# Reading an interface: a minibinder for an archaeal ACT domain-containing protein

The target, an ACT domain-containing protein from Archaea: MRVKMSFNLADEPGQLLRVLHPIAEFGGNIREISHLREEKRGNMLPVAVTFDVKDLDQLFKIRDAVEASGIKVASIEPLMEFHRKVVIMVGHVFATNIKDTIDRVLERGVRVKRLVARIKSAEEVSTVKFVLEADTSETLESTLKILKKVASEKNLFIAWS

The starting binder, 63 residues long: QTRRERNKRAVKDMLSNDDSAYDPDYVTLPYDPKSNTFYPVSASEVDDDDEYLSLDDFHFADQ

Modelled complex:
């Protein structure tokens, strides 16, 4: 399971190591470290560490080890496994009403993390990339089916991850 | 076959972040869902932390 553990650290040398060491020592597999500089308050720097653990028992051992080192854990957030899919469409995507295509995607309750288009003109061949996220794989598969149908109706080439 | 090859190349180009592959006649336009508009990439830094994906990770519609 993947978790995001957050701390408020003094903005001093070596403070990050005080949280990383017990995470690694107790078998947490560190995936990401974030400094939340936009939320800095005084001399304290909010930091988040994302890591993998086998189970809750391992998570709580890590939490206890970090707190034993003198650092309070501000929050523990189990990261829901967001399902992600990248869908790319090639053709007259704009000339066949890109807004209709976008609206049909959004009706499925999927989140569009990013939508990027590479175009020369509205009347020429273009490429559109959808970066989709959802709480379930079923939502992504439903959305992909809709995009495949759109591609067939609008004579577009489609590729997906 | 040639159309399929061009389409696969277009997919590959879209997955690349390499500026040396730019076609000066093409404009990359990020989409803003709140305003339902596209805007120029050159005016802002596109935060493109796309997961590294290769063409081999993709499925293509049958033709």
């Amino acid at each position: 399971m993947r978790v995001k553990m957050s701390f408020n650290l003094a903005d001093e040398p070596g403070q990050l190591l005080r949280v990383l060491h017990p995470i690694a020592e107790f078998g947490g597999n560190i995936r990401e470290i974030s400094h939340l500089r936009e939320e800095k308050r005084g001399n304290m720097l909010p930091v988040a560490v994302t890591f993998d653990v086998k189970d809750l028992d391992q998570l709580f051992k890590i939490r206890d080890a970090v707190e034993a080192s003198g650092i309070k854990v501000a929050s523990i957030e189990p990261l829901m496994e967001f399902h992600r899919k990248v869908v790319i469409m090639v053709g007259h995507v704009f000339a066949t009403n890109i807004k209709d295509t976008i609206d049909r995607v959004l009706e499925r309750g999927v989140r569009v993390k990013r939508l990027v288009a590479r175009i020369k003109s509205a009347e020429e061949v273009s490429t559109v990339k959808f970066v989709l996220e959802a709480d379930t794989s079923e939502t992504l598969e439903s959305t992909l089916k809709i995009l495949k149908k759109v591609a067939s109706e609008k004579n577009l080439f489609i590729a997906w991850s | 076959q040639t159309r399929r090859e061009r389409n696969k190349r277009a997919v590959k180009d879209m997955l690349s972040n390499d500026d040396s592959a730019y076609d000066p006649d093409y404009v990359t336009l990020p989409y803003d869902p709140k305003s339902n508009t596209f805007y120029p990439v050159s005016a802002s830094e596109v935060d493109d932390d796309d997961e590294y994906l290769s063409l081999d990770d993709f499925h293509f519609a049958d033709q």

The site lies mostly on the target's β-strands. The binder's first helix rests on a nonpolar patch formed by target I88, V90, F157 and A159. Its first strand pairs with the backbone of target L115, A117 and I119, and its third with I158 and W160, while an acidic loop faces target K113, R114 and K129.

All structures and binding effects here are computed estimates, untested by experiment. Swaps always name binder residues, and each candidate is compared with the running best, initially the starting binder.

## 1. E51A+F58L

Q: What would you expect E51A+F58L to do to binding strength, if anything?

A: Probably nothing, so the running best stands. Loop position 51 has no steady contact either way. At 58, leucine keeps phenylalanine's contacts with target A159, W160 and S161 but misses V86 and I88, suggesting that the ring's reach is dispensable.

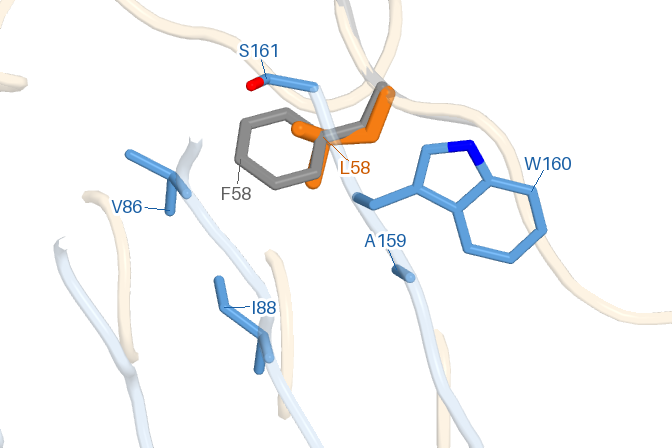
F58L beside target V86, I88, A159, W160 and S161, with the old side chain gray, the new one orange and target residues blue. Here and below, any dashes link polar atoms that lie close in one sampled model; a bond that most other predictions lack is treated as absent in the text.

## 2. K8R+Y22H

Q: If the running best acquires K8R+Y22H, which way would binding move?

A: Probably nowhere, and neither swap is kept. Helix residue K8 only grazes target F157, and arginine finds no lasting partner. In the loop, H22 turns a marginal contact with target R118 into packing and a hydrogen bond, but binder V11 loses target A159. These changes may offset each other.

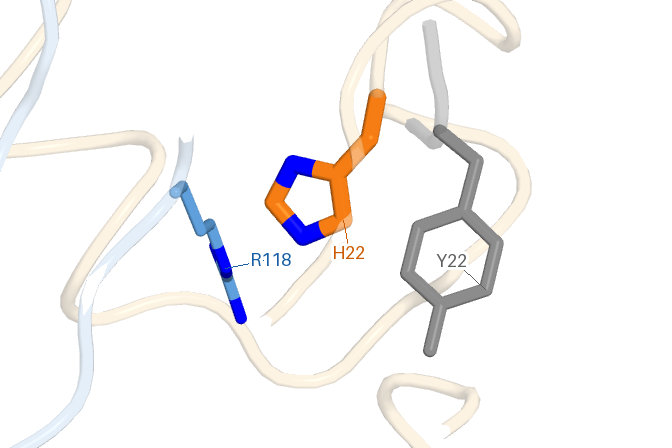
Y22H beside target R118.

## 3. N7Y+M14W

Q: How would N7Y+M14W change engagement with the target?

A: It is predicted to weaken engagement and is dropped. On the helix, N7 lies against target F157, while M14 fits among target I88, R118, T127 and K129. The candidate cannot be placed reliably. Bulky rings may crowd this face, though either swap could be responsible.

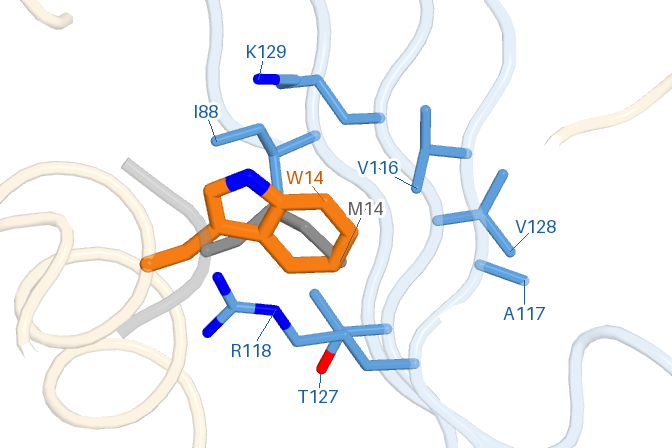
M14W among target I88, R118, T127, K129 and their neighbors.

## 4. H59N

Q: If H59N were made, would binding suffer?

A: No, it is expected to hold steady, and H59 stays. Asparagine preserves the third strand's pairing and packing with target W160 and adds a hydrogen bond to its backbone. Meanwhile, binder D50 loses its salt bridge to target K129. Histidine's ring seems unnecessary here.

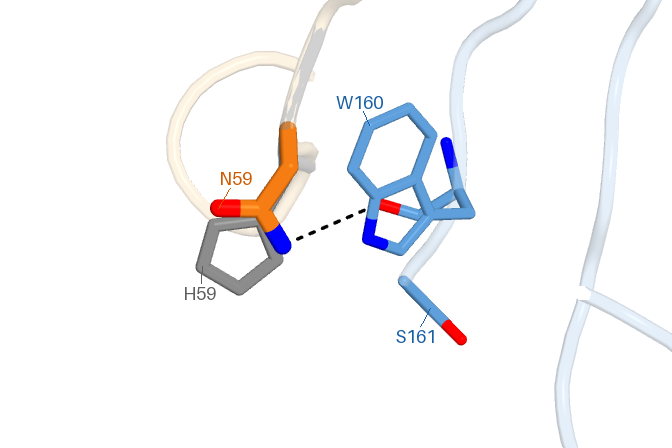
H59N beside target W160 and S161.

## 5. D25E+Y31K

Q: What effect, if any, would you expect from D25E+Y31K?

A: Predicted binding weakens, so both are discarded. Loop residue D25 forms a salt bridge with target K120, and first-strand Y31 leans against target I102 and L115. The new pose is uncertain. Glutamate conserves charge, whereas lysine brings charge to a nonpolar patch, making Y31K the likelier cause.

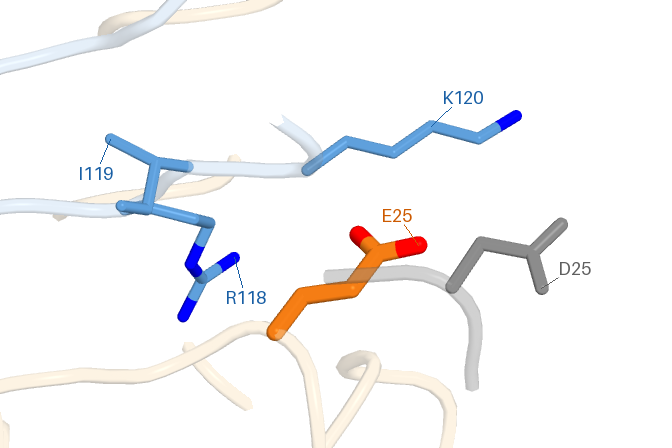
D25E, laid onto the earlier design's pose, near target R118, I119 and K120.

## 6. T28D+D50Y

Q: Supposing the running best gains T28D+D50Y, where does binding go?

A: It is predicted to stay flat, and neither is kept. On the first strand, D28 replaces threonine's glancing contacts with a salt bridge to target R118. In the loop, Y50 trades salt bridges with target R114 and K129 for a K129 hydrogen bond and contact with V131. Gains and losses may balance.

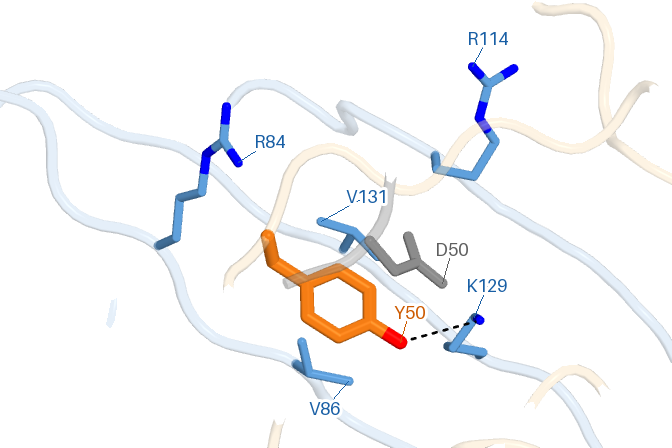
D50Y among target R84, V86, R114, K129 and V131.

## 7. D47Q

Q: How would D47Q alter the binder's engagement?

A: Modeled engagement is unchanged, so D47 stays. This loop position hydrogen-bonds to target R114 through its backbone, which glutamine supplies equally well. That probably explains why the charge is expendable.

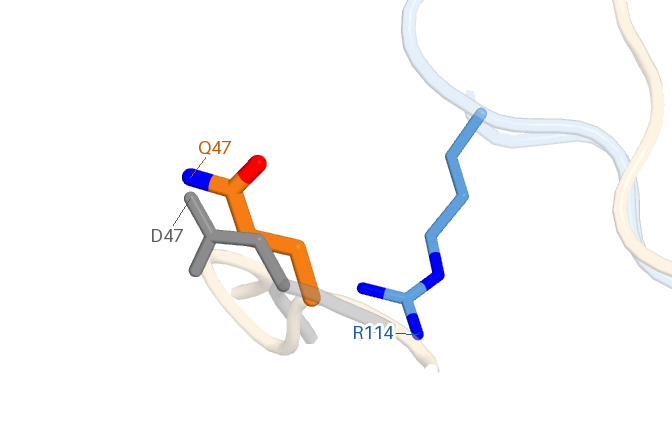
D47Q beside target R114.

## 8. L29D+F58V

Q: Would binding suffer under L29D+F58V?

A: No, it is predicted to hold steady, and the running best stands. D29 loses leucine's contact with target I119 but preserves strand pairing with A117. V58 merely brushes target A159 and W160, where phenylalanine lies across a broader surface. New contacts elsewhere, including binder Y31 with target F94, may compensate.

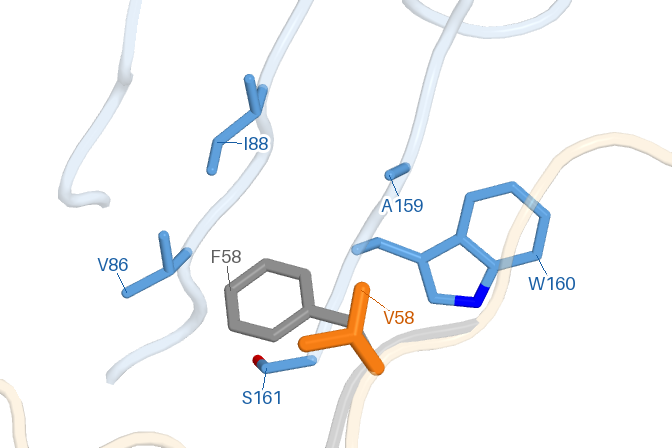
F58V near target V86, I88, A159, W160 and S161.

## 9. D50T

Q: What would you expect D50T to do to binding strength?

A: Probably strengthen it, and this candidate becomes the running best. Threonine gives up the salt bridges to target R114 and K129, instead nestling against V86 and K129 and hydrogen-bonding to the latter. Binder M14 also gains contact with target V116, A117 and V128. Since Y50 also bonds to that lysine without a net gain in candidate 6, the benefit may come from threonine's compact fit and the better-seated methionine.

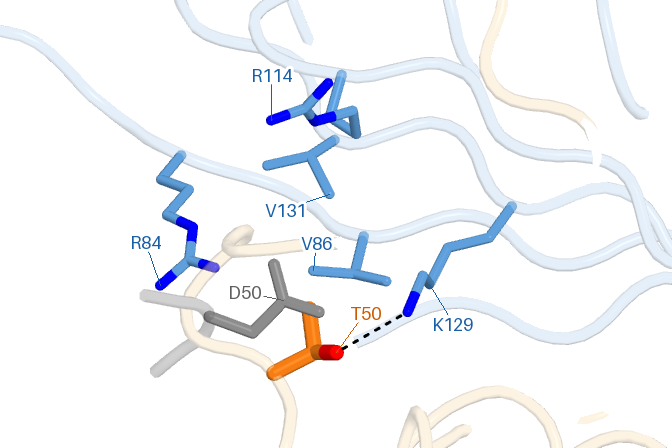
D50T among target R84, V86, R114, K129 and V131.

## 10. A10Q+L53K

Q: If the running best acquires A10Q+L53K, which direction would binding move?

A: Downward, by prediction, so both are dropped. Q10 maintains the helix's contact with target V90, but loop residue K53 loses leucine's hold on target V86. Binder M14 and N17 also lose hydrogen bonds to target K129. Removing the nonpolar leucine is a plausible cause, though neither swap is isolated.

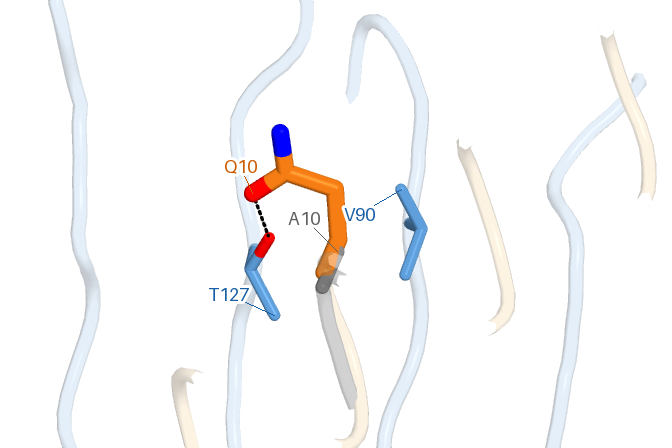
A10Q beside target V90 and T127.

## 11. Y52R

Q: How would Y52R change engagement with the target?

A: It weakens modeled engagement, so Y52 stays. Neither residue at this loop position touches the target steadily, so direct contacts offer no explanation. Binder M14 does lose target V116, A117 and V128, hinting at an indirect shift in how the binder sits.

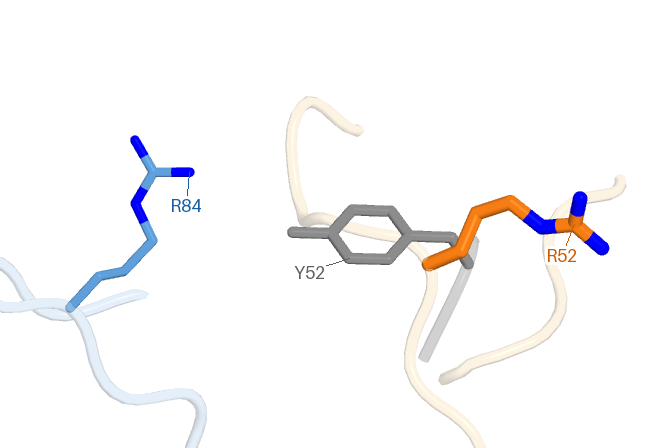
Y52R near target R84.

## 12. A10R+A61E

Q: If A10R+A61E were made, would binding suffer?

A: No, it is predicted to improve, and both join the running best. On the helix, R10 retains target V90 and reaches V125. On the third strand, E61 keeps its backbone bond to target I158 and adds contact with W160. Both longer side chains offer methylene groups for packing beyond alanine's reach, which may help, but their contributions cannot be separated.

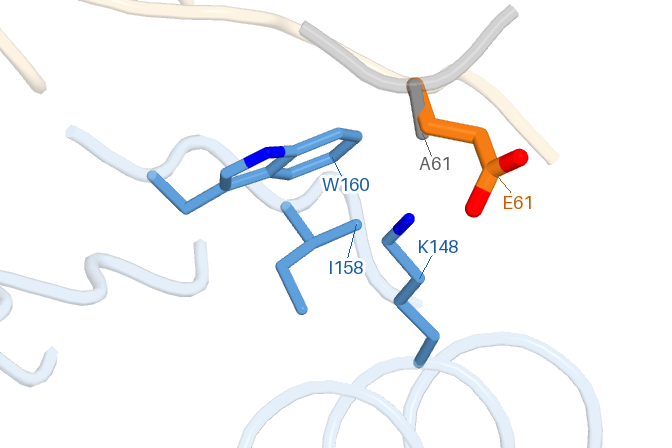
A61E beside target K148, I158 and W160.

## 13. D48I+H59L

Q: What, if anything, would you expect D48I+H59L to do?

A: Predicted binding weakens greatly, and the pair is discarded. In the running best, loop residue D48 touches target R114 and V131 and forms a salt bridge with K129, while H59 pairs with target W160. No dependable pose emerges afterward. Losing an acid beside basic residues may be costly, but leucine at 59 could also contribute, since asparagine's tolerance there says little about a nonpolar replacement.

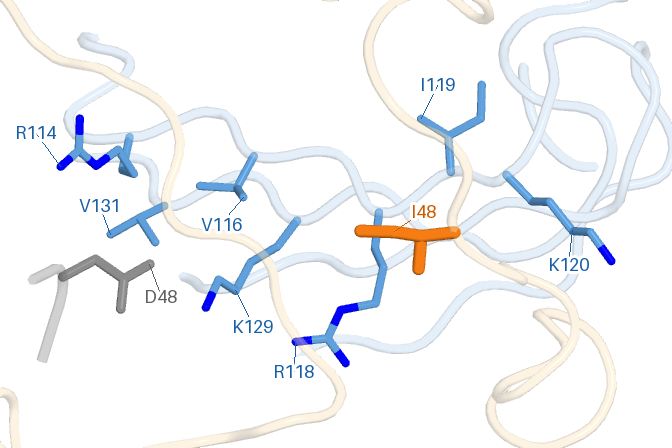
D48I, laid onto the earlier design's pose, with target residues including R114, K129 and V131.

## 14. L29Q+F38W

Q: With L29Q+F38W added, which way would binding move?

A: Sharply upward, by prediction, and both are carried forward. Q29 preserves leucine's pairing with target A117 and contact with I119. On the second strand, W38 keeps target F94, I98, L115 and A117 while exchanging I102 for V116. The larger ring may fill this hydrophobic patch better, although glutamine could share the credit.

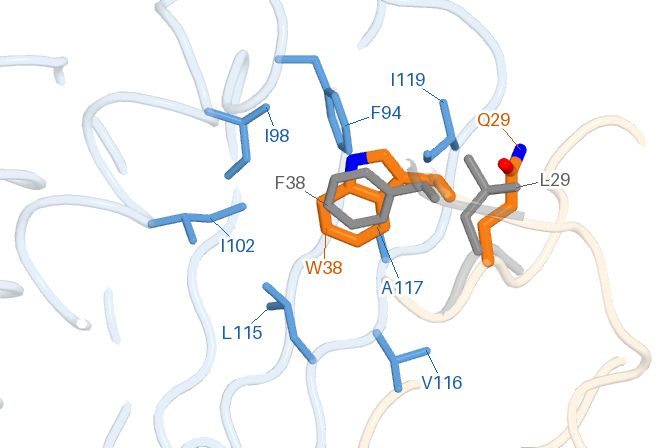
F38W and L29Q among target F94, I98, I102, L115, V116, A117 and I119.

## 15. Y26E+Y31R

Q: How would Y26E+Y31R affect engagement?

A: Computed engagement is much weaker, so neither is kept. Loop residue Y26 lies along target R118, I119, K120 and V125, hydrogen-bonding to the V125 backbone, and Y31 covers target I102 and L115. The candidate has no trustworthy pose. Charged side chains probably cannot replace this aromatic packing, at one position or both.

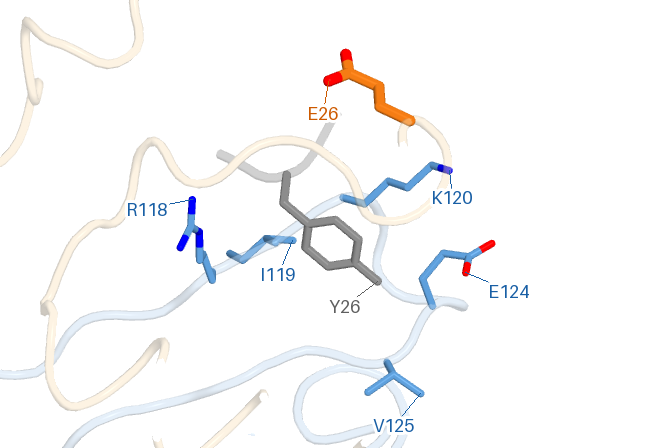
Y26E, laid onto the earlier design's pose, near target R118, I119, K120, E124 and V125.

## 16. Y31W+D47P

Q: Would Y31W+D47P cause binding to suffer?

A: No, it is expected to hold steady, and the running best stands. W31 preserves tyrosine's contacts with target I102 and L115, consistent with a preference for aromatics. P47 settles against target R114, which D47 by now only skims. Binder D48 loses its salt bridge to target K129, while binder D49 gains one to target R114.

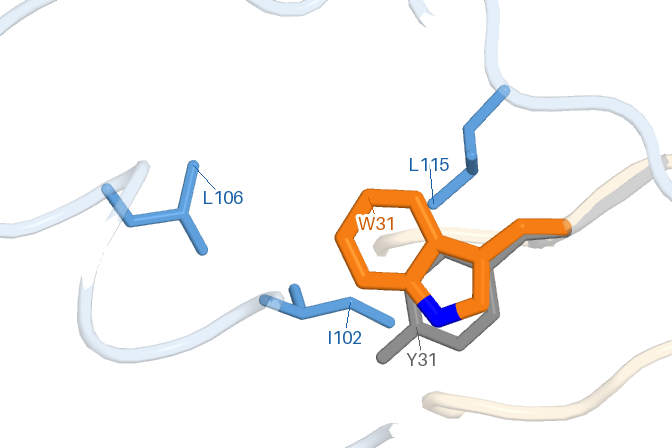
Y31W beside target I102, L106 and L115.

## 17. V27D+Q29L

Q: What would you expect V27D+Q29L to do to binding?

A: Probably weaken it greatly, so both are dropped. The first strand still pairs with target I119 and A117, leaving the result unexplained by direct contacts. Elsewhere, binder Y26 loses target R118, and binder W38 loses target V116. Aspartate is a poor strand former and leucine at 29 serves in earlier designs, so V27D is suspect, but removing Q29 may also undo part of candidate 14's gain.

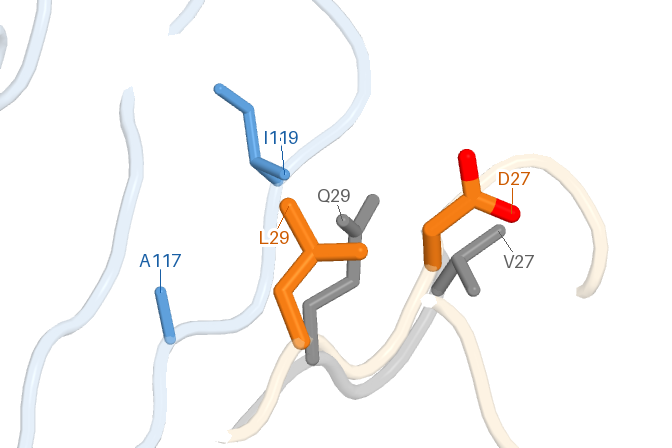
Q29L and V27D beside target A117 and I119.

## 18. F58L

Q: If the running best acquires F58L alone, where would binding move?

A: Nowhere, by prediction, so F58 stays. Leucine keeps target W160 and S161 while letting go of V86 and A159. As in candidates 1 and 8, this loop position seems to accept a smaller nonpolar residue.

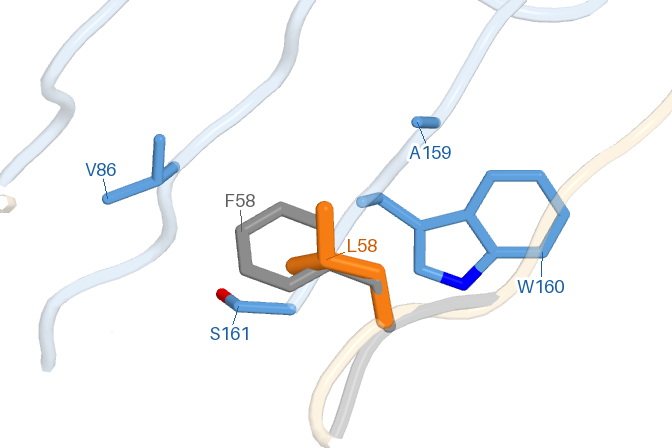
F58L beside target V86, A159, W160 and S161.

## What this target wants

The overall best is candidate 14, which carries A10R+L29Q+F38W+D50T+A61E. It is predicted to bind far better than the start, and its interface is modeled with confidence.

Its sequence: QTRRERNKRRVKDMLSNDDSAYDPDYVTQPYDPKSNTWYPVSASEVDDDTEYLSLDDFHFEDQ

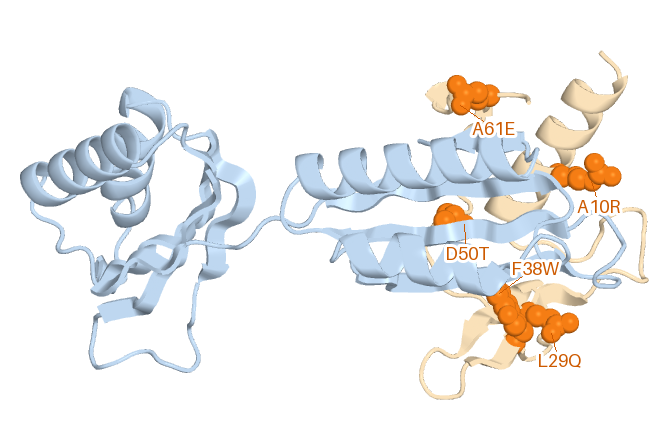
The final complex, with the target pale blue, the binder pale orange and side chains that differ from the start as orange spheres.

The predictions favor a binder that pairs with the target's strands through positions 27, 29 and 31 on one side and 59 and 61 on the other, while V11, M14 and L15 cover target I88. They favor aromatics at binder positions 26, 31 and 38, with W38 alongside Q29, and the longer R10 and E61 together over alanines. In the loop, they favor a compact, hydrogen-bonding threonine at 50, the only gain traced to a single swap, along with acidic D48, aromatic Y52 and nonpolar L53. Positions 47 and 58 appear tolerant.

The predictions argue against arginine at binder position 52. Less certainly, because the evidence comes from paired swaps, they also discourage bulky rings at 7 and 14, charge at 26, 27, 31 or 53, and nonpolar replacements at 48 and 59.